A methionine on a helix of the target, a bacterial AAA domain-containing protein, lies where all three CDR loops of the starting nanobody meet.

Target: MVNTIAIASGKGGVGKTSLAVNCAVKLCLDKKRVALLDADFGLANAHIMLDQKVTASISDLLDGTGKIDQLIHDTPSGLKLIPGGSGVLELMNIDSKKRWEVIKSLDYLENEIDFLFVDTPAGASDSSVEFAAACDKIIIVLVGEPTSFMDAYAFIKALNIEKKVERVSIVVNMAKDAKDAKNSFTSFQKIVSQFLDIELSNLGWLPNSQLITNSILARKPFILNNKADAQLNSLLSDITSNIVRTQSFKTNSIRFFDR

Starting nanobody: QVQLQESGGGLVQAGGSLRLSCAASGSISSDHATTWYRQAPGKQREWVATMFPGGVTSYASSVEGRFTLSRDNAKNTVYLQMNSLKPEDTAVYYCNLYQLSIDYWGQGTQVTVSS

Predicted starting complex, target first:
Amino acid sequence: MVNTIAIASGKGGVGKTSLAVNCAVKLCLDKKRVALLDADFGLANAHIMLDQKVTASISDLLDGTGKIDQLIHDTPSGLKLIPGGSGVLELMNIDSKKRWEVIKSLDYLENEIDFLFVDTPAGASDSSVEFAAACDKIIIVLVGEPTSFMDAYAFIKALNIEKKVERVSIVVNMAKDAKDAKNSFTSFQKIVSQFLDIELSNLGWLPNSQLITNSILARKPFILNNKADAQLNSLLSDITSNIVRTQSFKTNSIRFFDR
Amino acid sequence: QVQLQESGGGLVQAGGSLRLSCAASGSISSDHATTWYRQAPGKQREWVATMFPGGVTSYASSVEGRFTLSRDNAKNTVYLQMNSLKPEDTAVYYCNLYQLSIDYWGQGTQVTVSS
Repeated sequence: MVNTIAIASGKGGVGKTSLAVNCAVKLCLDKKRVALLDADFGLANAHIMLDQKVTASISDLLDGTGKIDQLIHDTPSGLKLIPGGSGVLELMNIDSKKRWEVIKSLDYLENEIDFLFVDTPAGASDSSVEFAAACDKIIIVLVGEPTSFMDAYAFIKALNIEKKVERVSIVVNMAKDAKDAKNSFTSFQKIVSQFLDIELSNLGWLPNSQLITNSILARKPFILNNKADAQLNSLLSDITSNIVRTQSFKTNSIRFFDR
Repeated sequence: QVQLQESGGGLVQAGGSLRLSCAASGSISSDHATTWYRQAPGKQREWVATMFPGGVTSYASSVEGRFTLSRDNAKNTVYLQMNSLKPEDTAVYYCNLYQLSIDYWGQGTQVTVSS
């Protein structure tokens, strides 16, 4: 049974893709078989962070010129990457039939992987909501500022009302320290609980770190950096462990691996 | 379209109080947040306090316990009650309203705290 994990956010610029890449690579380092679908089509960045040359992407599947096995890129860390394509505006707004085709195309991986991470488009678009609801677990990345809170709230509201999602998990990124991260989670939980009957779990936090910034510029996930910052690696490892232990939730939506 | 008008700024002695007002007009969503920011000369804009939907409030640590947000829904106005003012609170205070992924800004109101 493949664990499927959406990494989502209400807005761009909160570090969603970096978190998805590093958690997926961490599980590869723990000897798990992992795939990452970059579902932020048209604005895909996961391949850049992995320094992975892309020869085919989801765009080739959707226009009929490629098959799913040709889209899988094996990276040096063992992570299987399914890139979304960059700079193709038509991919930024695919319809429900094309989203279904993407979701079903991964069925052949069912016996080849233990985990599927899905890096969803930022925001509360139909694509973001549908890809997130197709996963067993939904992780929402936010930062401790008003617009991030409001956009994350709008996304959670869409998940709850449109897809009947009753559980999501939160990672607070770019926090000053653990106290700041806890305060951000608690404040956000208060906002959501005013309006929605949905369970929020706090899965951890990451600091605003130059090491993370440098890893993106160097195109090498920071979890692969030799033990130079044990605290940062420990925080990511805790988040990854918490993601694995989080309870799955099913919806009536179409789902990856239709189980 | 939303328009914001700040008022209530002025000159006050250290230890004194002021109440700022942010009056909003136009098409206002029930799911909006109103935020006060401030900017001192030569410094970057600083978050002060936010009123979220449902009356949930959050404050910067530098003002917590001294500043209080309140709202008059009939007037579409958010107030910032500023007590125990310090010279470092001297700044232009800007009101921001965030709804439907769009920021709206007021013109700002000057607060000057003399020592």

Every structure here is computed, and every verdict on binding is a prediction rather than a measurement. Numbering runs sequentially along each chain, not by an antibody scheme, so residues numbered above 115 always belong to the target.

That methionine, Met150, touches the binder's Ala33 in CDR1, Phe52 and Pro53 in CDR2, and Tyr98 in CDR3. Pro146, Phe149, Ile191 and Phe195 extend the target's nonpolar surface, while Asp151 and Lys157 offer charged partners.

Under p.Thr35Tyr and p.Tyr98Ser, predicted affinity falls steeply from that of the starting design. Thr35 in CDR1 only grazes Pro146, whereas Tyr98 lies against Thr147, Met150 and Asp151 and hydrogen-bonds to the aspartate. Serine is probably too short to do the same, but the variant has no reliable modelled position to confirm it.

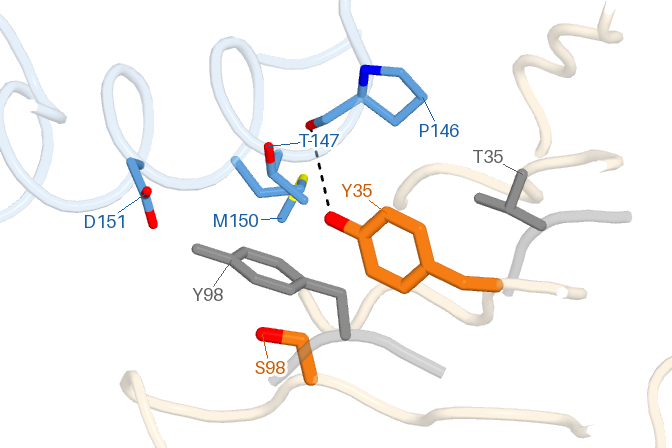
The p.Tyr98Ser and p.Thr35Tyr replacements, old side chains gray and new ones orange, with target Pro146, Thr147, Met150 and Asp151 in blue. Dashes in these pictures mark polar contacts in a single prediction; the text counts only contacts that most of the models share.

The variant with p.Gly54Ser and p.Val56Asn is predicted to bind far worse. In CDR2, Gly54 brushes Gln194 and Phe195, and Val56 rests on Lys190, Ile191 and Gln194. No dependable complex emerges, so lost glycine flexibility and lost nonpolar contact are only possible explanations.

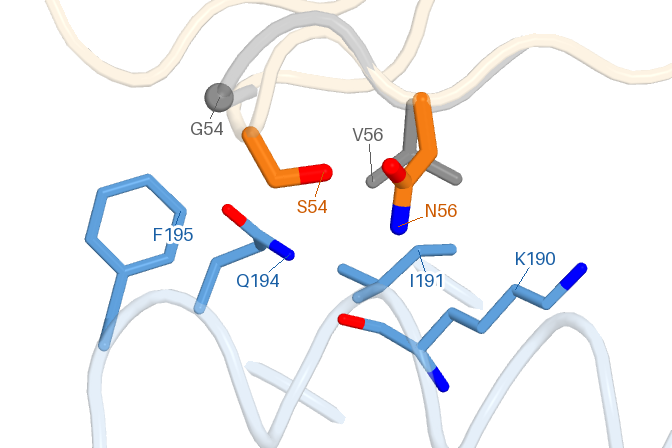
The p.Val56Asn and p.Gly54Ser variant laid onto the earlier pose, with target Lys190, Ile191, Gln194 and Phe195.

With p.Pro53Met and p.Tyr98Asn in place, the modelled binder falls far short of the best design so far. Met53 keeps proline's contacts with Met150 and Phe195 and adds Tyr153 and Ile191. Asn98, however, scarcely reaches Thr147 and Met150 and loses the bond to Asp151, which may outweigh that gain.

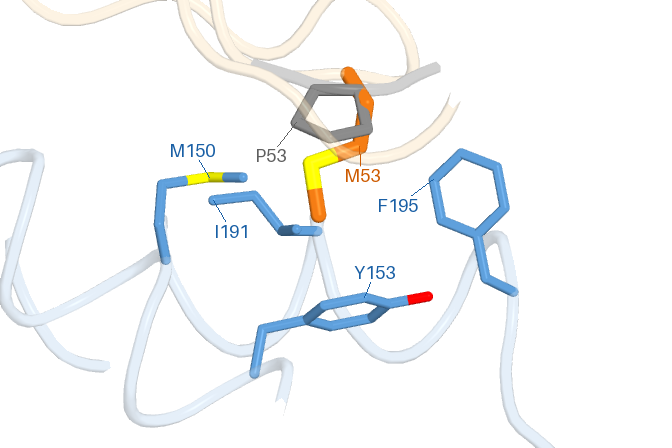
The p.Pro53Met replacement with target Met150, Tyr153, Ile191 and Phe195.

It seems that p.Asp31Ser and p.Ala33Val together are highly unfavorable to predicted binding. Asp31 in CDR1 leans on Tyr153 and forms a salt bridge with Lys157, which neutral serine cannot do. Valine may also crowd Met150 where alanine fits, though the variant cannot be placed with confidence.

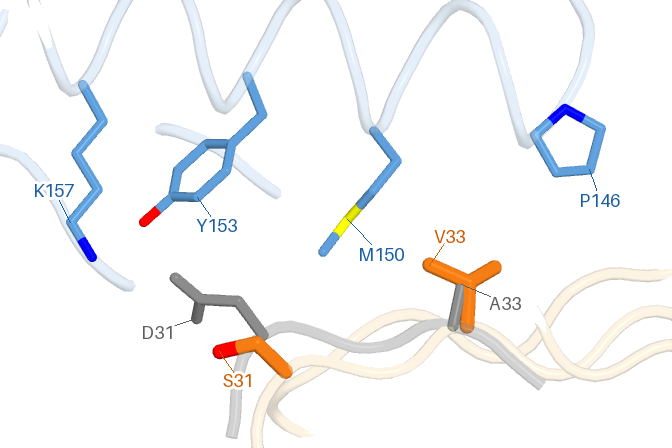
The p.Asp31Ser and p.Ala33Val replacements with target Met150, Tyr153 and Lys157.

If the binder undergoes p.Phe52Tyr and p.Ser58Met, its complex is expected to form more readily. Tyr52 keeps the phenylalanine's contacts with Pro146, Phe149, Met150 and Ile191. Further along CDR2, Ser58 hardly reaches Ser187, while the longer Met58 settles against both Ser187 and Phe149. That added packing plausibly helps, although neither replacement is tested alone. Both are carried forward.

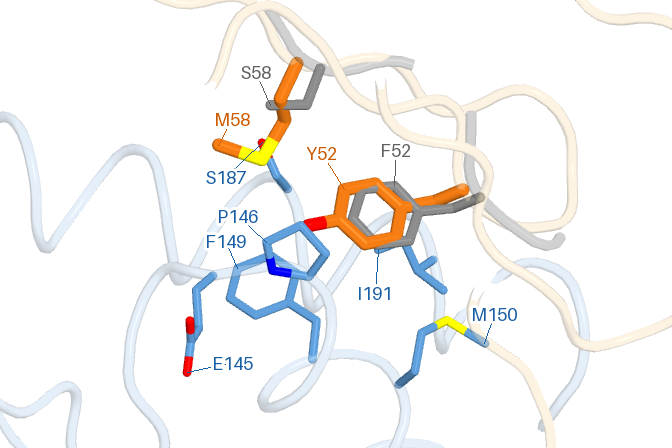
The p.Phe52Tyr and p.Ser58Met replacements with target Pro146, Phe149, Met150, Ser187 and Ile191.

Under p.Pro53Lys and p.Val56Asn, computed affinity drops far below that of the new best design. Pro53 sits on Met150 and Phe195, and Val56 on Lys190 and Ile191. A charge and a polar amide probably suit this largely nonpolar patch poorly, but there is no trustworthy pose to inspect.

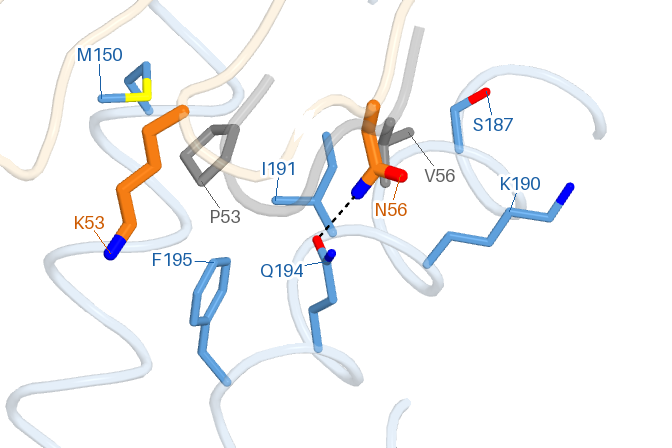
The p.Val56Asn and p.Pro53Lys replacements with target Met150, Lys190, Ile191 and Phe195.

The variant with p.Met58Glu and p.Tyr98His is predicted to bind worse. Glu58 hydrogen-bonds to Ser187 but gives up Phe149. His98 retains Thr147, Met150 and the hydrogen bond to Asp151, yet no longer packs against that aspartate. Although Val56 gains contact with Gln194, the additions apparently fail to repay the lost packing.

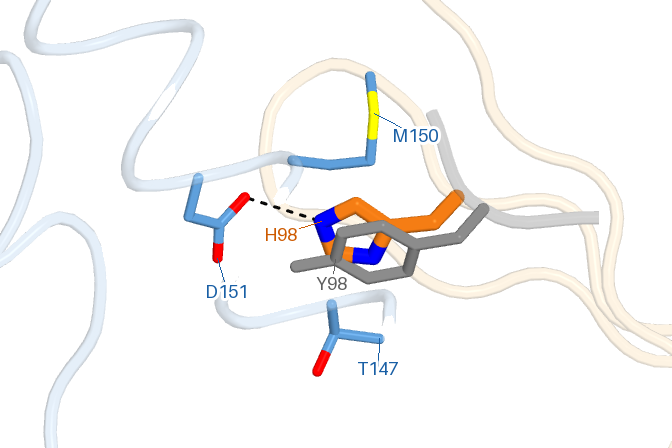
The p.Tyr98His replacement with target Thr147, Met150 and Asp151.

With p.Tyr52Phe and p.Ser101Gln in place, the binder is expected to underperform the best design so far. Phe52 touches the same residues as tyrosine. In CDR3, Ser101 hydrogen-bonds to Asp151, whereas the longer glutamine only skims Asp151 and the target's Gly10. Losing that bond is a plausible cost, though the missing tyrosine hydroxyl may also matter.

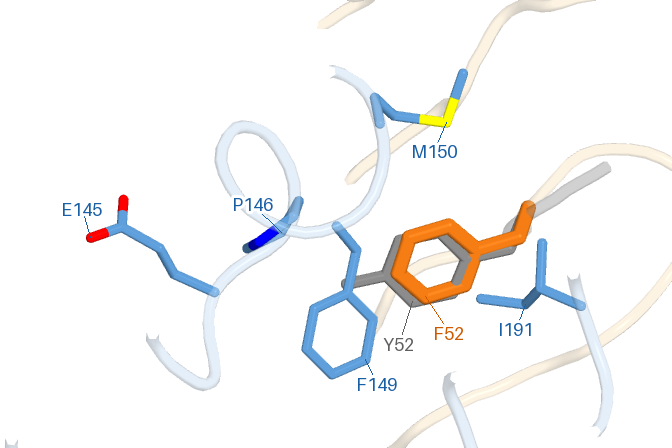
The p.Tyr52Phe replacement with target Pro146, Phe149, Met150 and Ile191.

Placed in the best design so far, p.Tyr52His and p.Tyr98Leu seem very unfavorable to modelled binding. His52 trades packing on Pro146 for a hydrogen bond to its backbone, and Leu98 keeps only Met150. Elsewhere, Ser101 loses its bond to Asp151 and Met58 leaves Ser187. Asp31 gains a bond to Tyr153 and contact with Phe195, and Pro53 reaches Ile191, but leaving Asp151 without either partner may cost more.

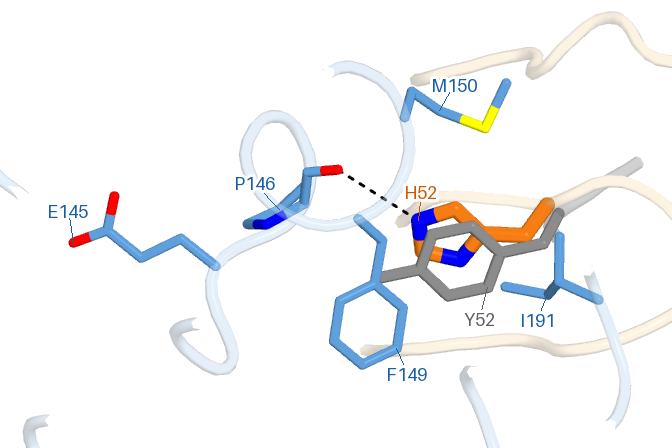
The p.Tyr52His replacement with target Pro146, Phe149, Met150 and Ile191.

If the binder undergoes p.Tyr98Trp and p.Ser101Tyr, its complex is predicted to form far less readily. Both original residues hydrogen-bond to Asp151, and both replacements are bulkier. They may not fit around the aspartate, although no reliable arrangement is available to show a clash.

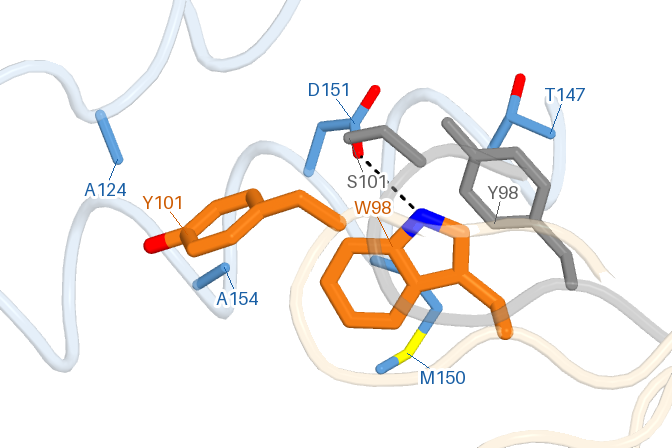
The p.Tyr98Trp and p.Ser101Tyr replacements with target Thr147, Met150 and Asp151.

Under p.His32Trp and p.Tyr98His, predicted affinity goes down sharply. His32 in CDR1 grazes Met150, while Trp32 finds no lasting contact, and neighboring Asp31 comes off Tyr153. His98 again keeps the hydrogen bond to Asp151 without tyrosine's packing there. A disturbed CDR1 may compound the effect of the smaller ring.

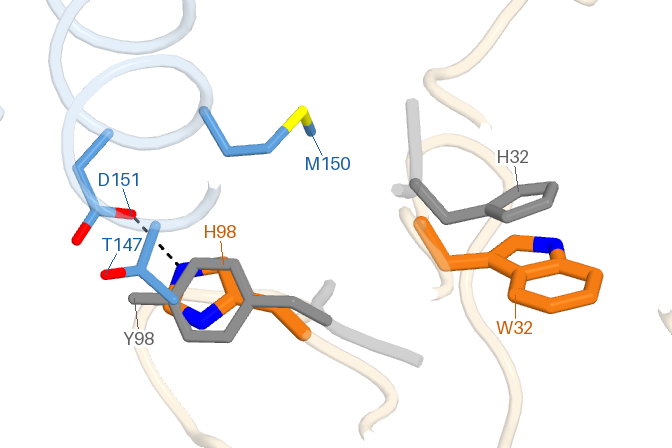
The p.Tyr98His and p.His32Trp replacements with target Thr147, Met150 and Asp151.

The variant with p.Tyr52Leu and p.Gly54Asp is expected to bind much worse. It removes the ring lying on Pro146, Phe149, Met150 and Ile191, and adds a charged side chain where the Gly54 backbone now hydrogen-bonds to Gln194. Either could unsettle CDR2, and the variant's position on the target remains uncertain.

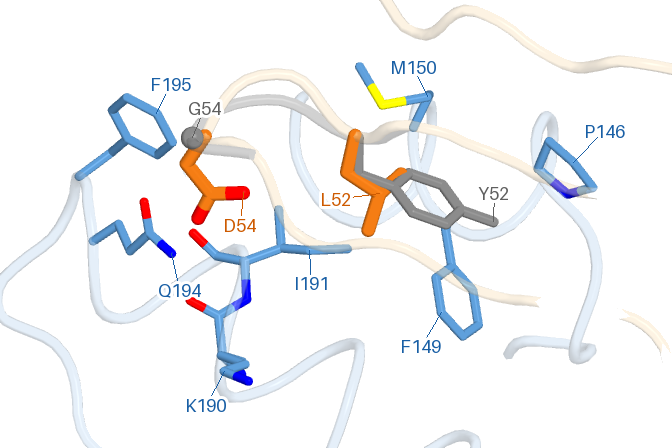
The p.Tyr52Leu and p.Gly54Asp variant laid onto the earlier pose, with target Pro146, Phe149, Met150, Ile191 and Gln194.

With p.Asp31Leu and p.Tyr98Lys in place, the binder trails the best design so far by a wide predicted margin. Leucine cannot keep the salt bridge to Lys157. Lysine could in principle pair with Asp151, but lacks tyrosine's flat face for Thr147 and Met150. Without a credible pose, these remain inferences.

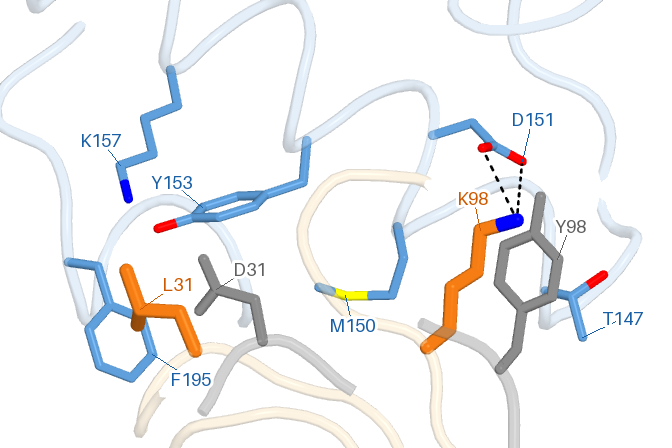
The p.Tyr98Lys and p.Asp31Leu replacements with target Met150, Asp151, Tyr153 and Lys157.

It seems that p.His32Tyr and p.Asp103Ala together are inconsequential for predicted binding. Tyr32 brushes Met150 as histidine does, and Ala103 in CDR3 loses only a faint contact with Thr147. Both positions appear peripheral, and neither replacement is kept.

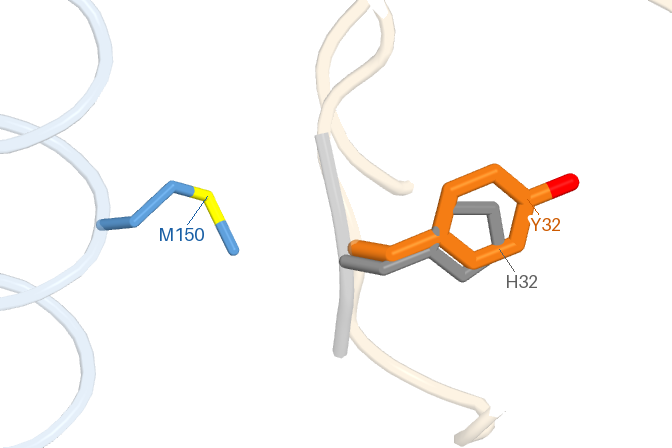
The p.His32Tyr replacement with target Met150.

If the binder undergoes p.Pro53Leu and p.Asp103Ser, its complex is predicted to form more readily. Leu53 holds on to Met150 and Phe195 and extends to Tyr153 and Ile191, as methionine does at this position, but here Tyr98 is intact. Ser103 loses aspartate's glancing contact with Thr147. Fuller nonpolar packing is the likelier explanation, though the effects are not separated. Both replacements are carried forward.

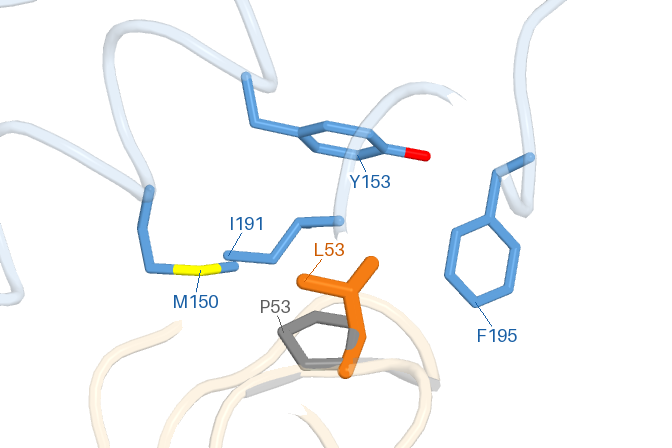
The p.Pro53Leu replacement with target Met150, Tyr153, Ile191 and Phe195.

Under p.Tyr52Phe and p.Met58Arg, computed affinity holds about steady against this updated design. Phe52 preserves the ring's contacts. Arg58 lies along Phe149 and Ser187, perhaps using its long hydrocarbon stem as methionine would, and adds a hydrogen bond to Ser184. The pair is not adopted.

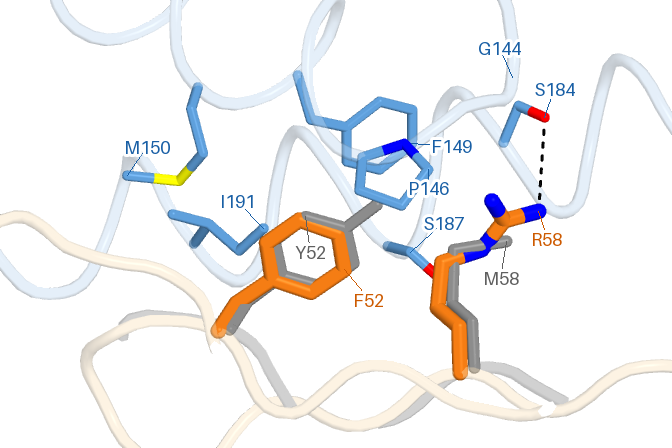
The p.Tyr52Phe and p.Met58Arg replacements with target Pro146, Phe149, Met150, Ser184 and Ser187.

The variant with p.His32Ile and p.Tyr52Ile is predicted to bind far worse. Ile32, like histidine, only skims Met150, while Ile52 keeps Phe149, Met150 and Ile191 but misses Pro146. Gly54 loses its bond to Gln194, Val56 exchanges Lys190 for Gln194, and Met58 leaves Ser187. This suggests that the ring at 52 helps seat the whole of CDR2.

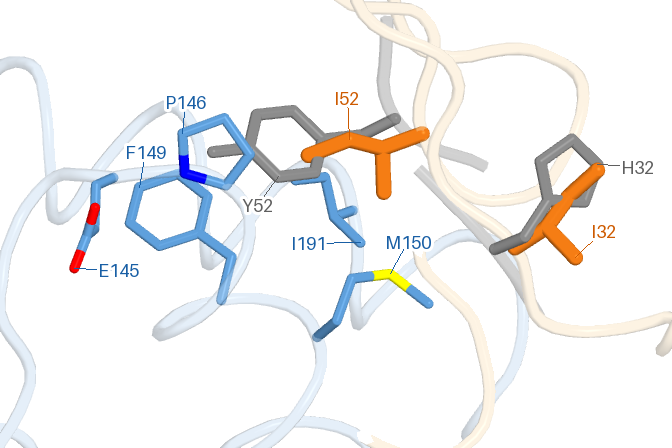
The p.Tyr52Ile and p.His32Ile replacements with target Pro146, Phe149, Met150 and Ile191.

The best design overall carries p.Phe52Tyr, p.Pro53Leu, p.Ser58Met and p.Asp103Ser. It is predicted to bind far better than the starting nanobody, with a confidently modelled interface.

Final nanobody: QVQLQESGGGLVQAGGSLRLSCAASGSISSDHATTWYRQAPGKQREWVATMYLGGVTMYASSVEGRFTLSRDNAKNTVYLQMNSLKPEDTAVYYCNLYQLSISYWGQGTQVTVSS

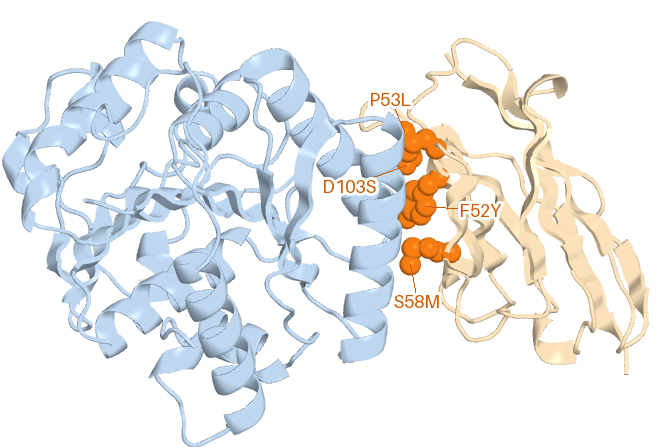
The whole final complex, target pale blue and binder pale orange, with side chains that differ from the start as orange spheres.

For this target, the predictions favor a CDR2 that covers the nonpolar surface around Met150. That means tyrosine or phenylalanine at binder position 52, a nonpolar side chain such as leucine at 53, and a long one at 58, methionine or arginine, that reaches Phe149. They also favor keeping Tyr98 and Ser101 bonded to Asp151, Asp31 paired with Lys157, a small Ala33 against Met150, and Gly54 and Val56 beside Gln194 and Ile191. The binder's Thr35, Thr50 and framework Trp47 complete the cover over Pro146.

Every variant that replaces Tyr98 fares worse in prediction, as do those with histidine, leucine or isoleucine at 52, lysine at 53, serine or aspartate at 54, asparagine at 56, or a larger residue at 101. Because replacements come in pairs, these are patterns to avoid rather than isolated effects.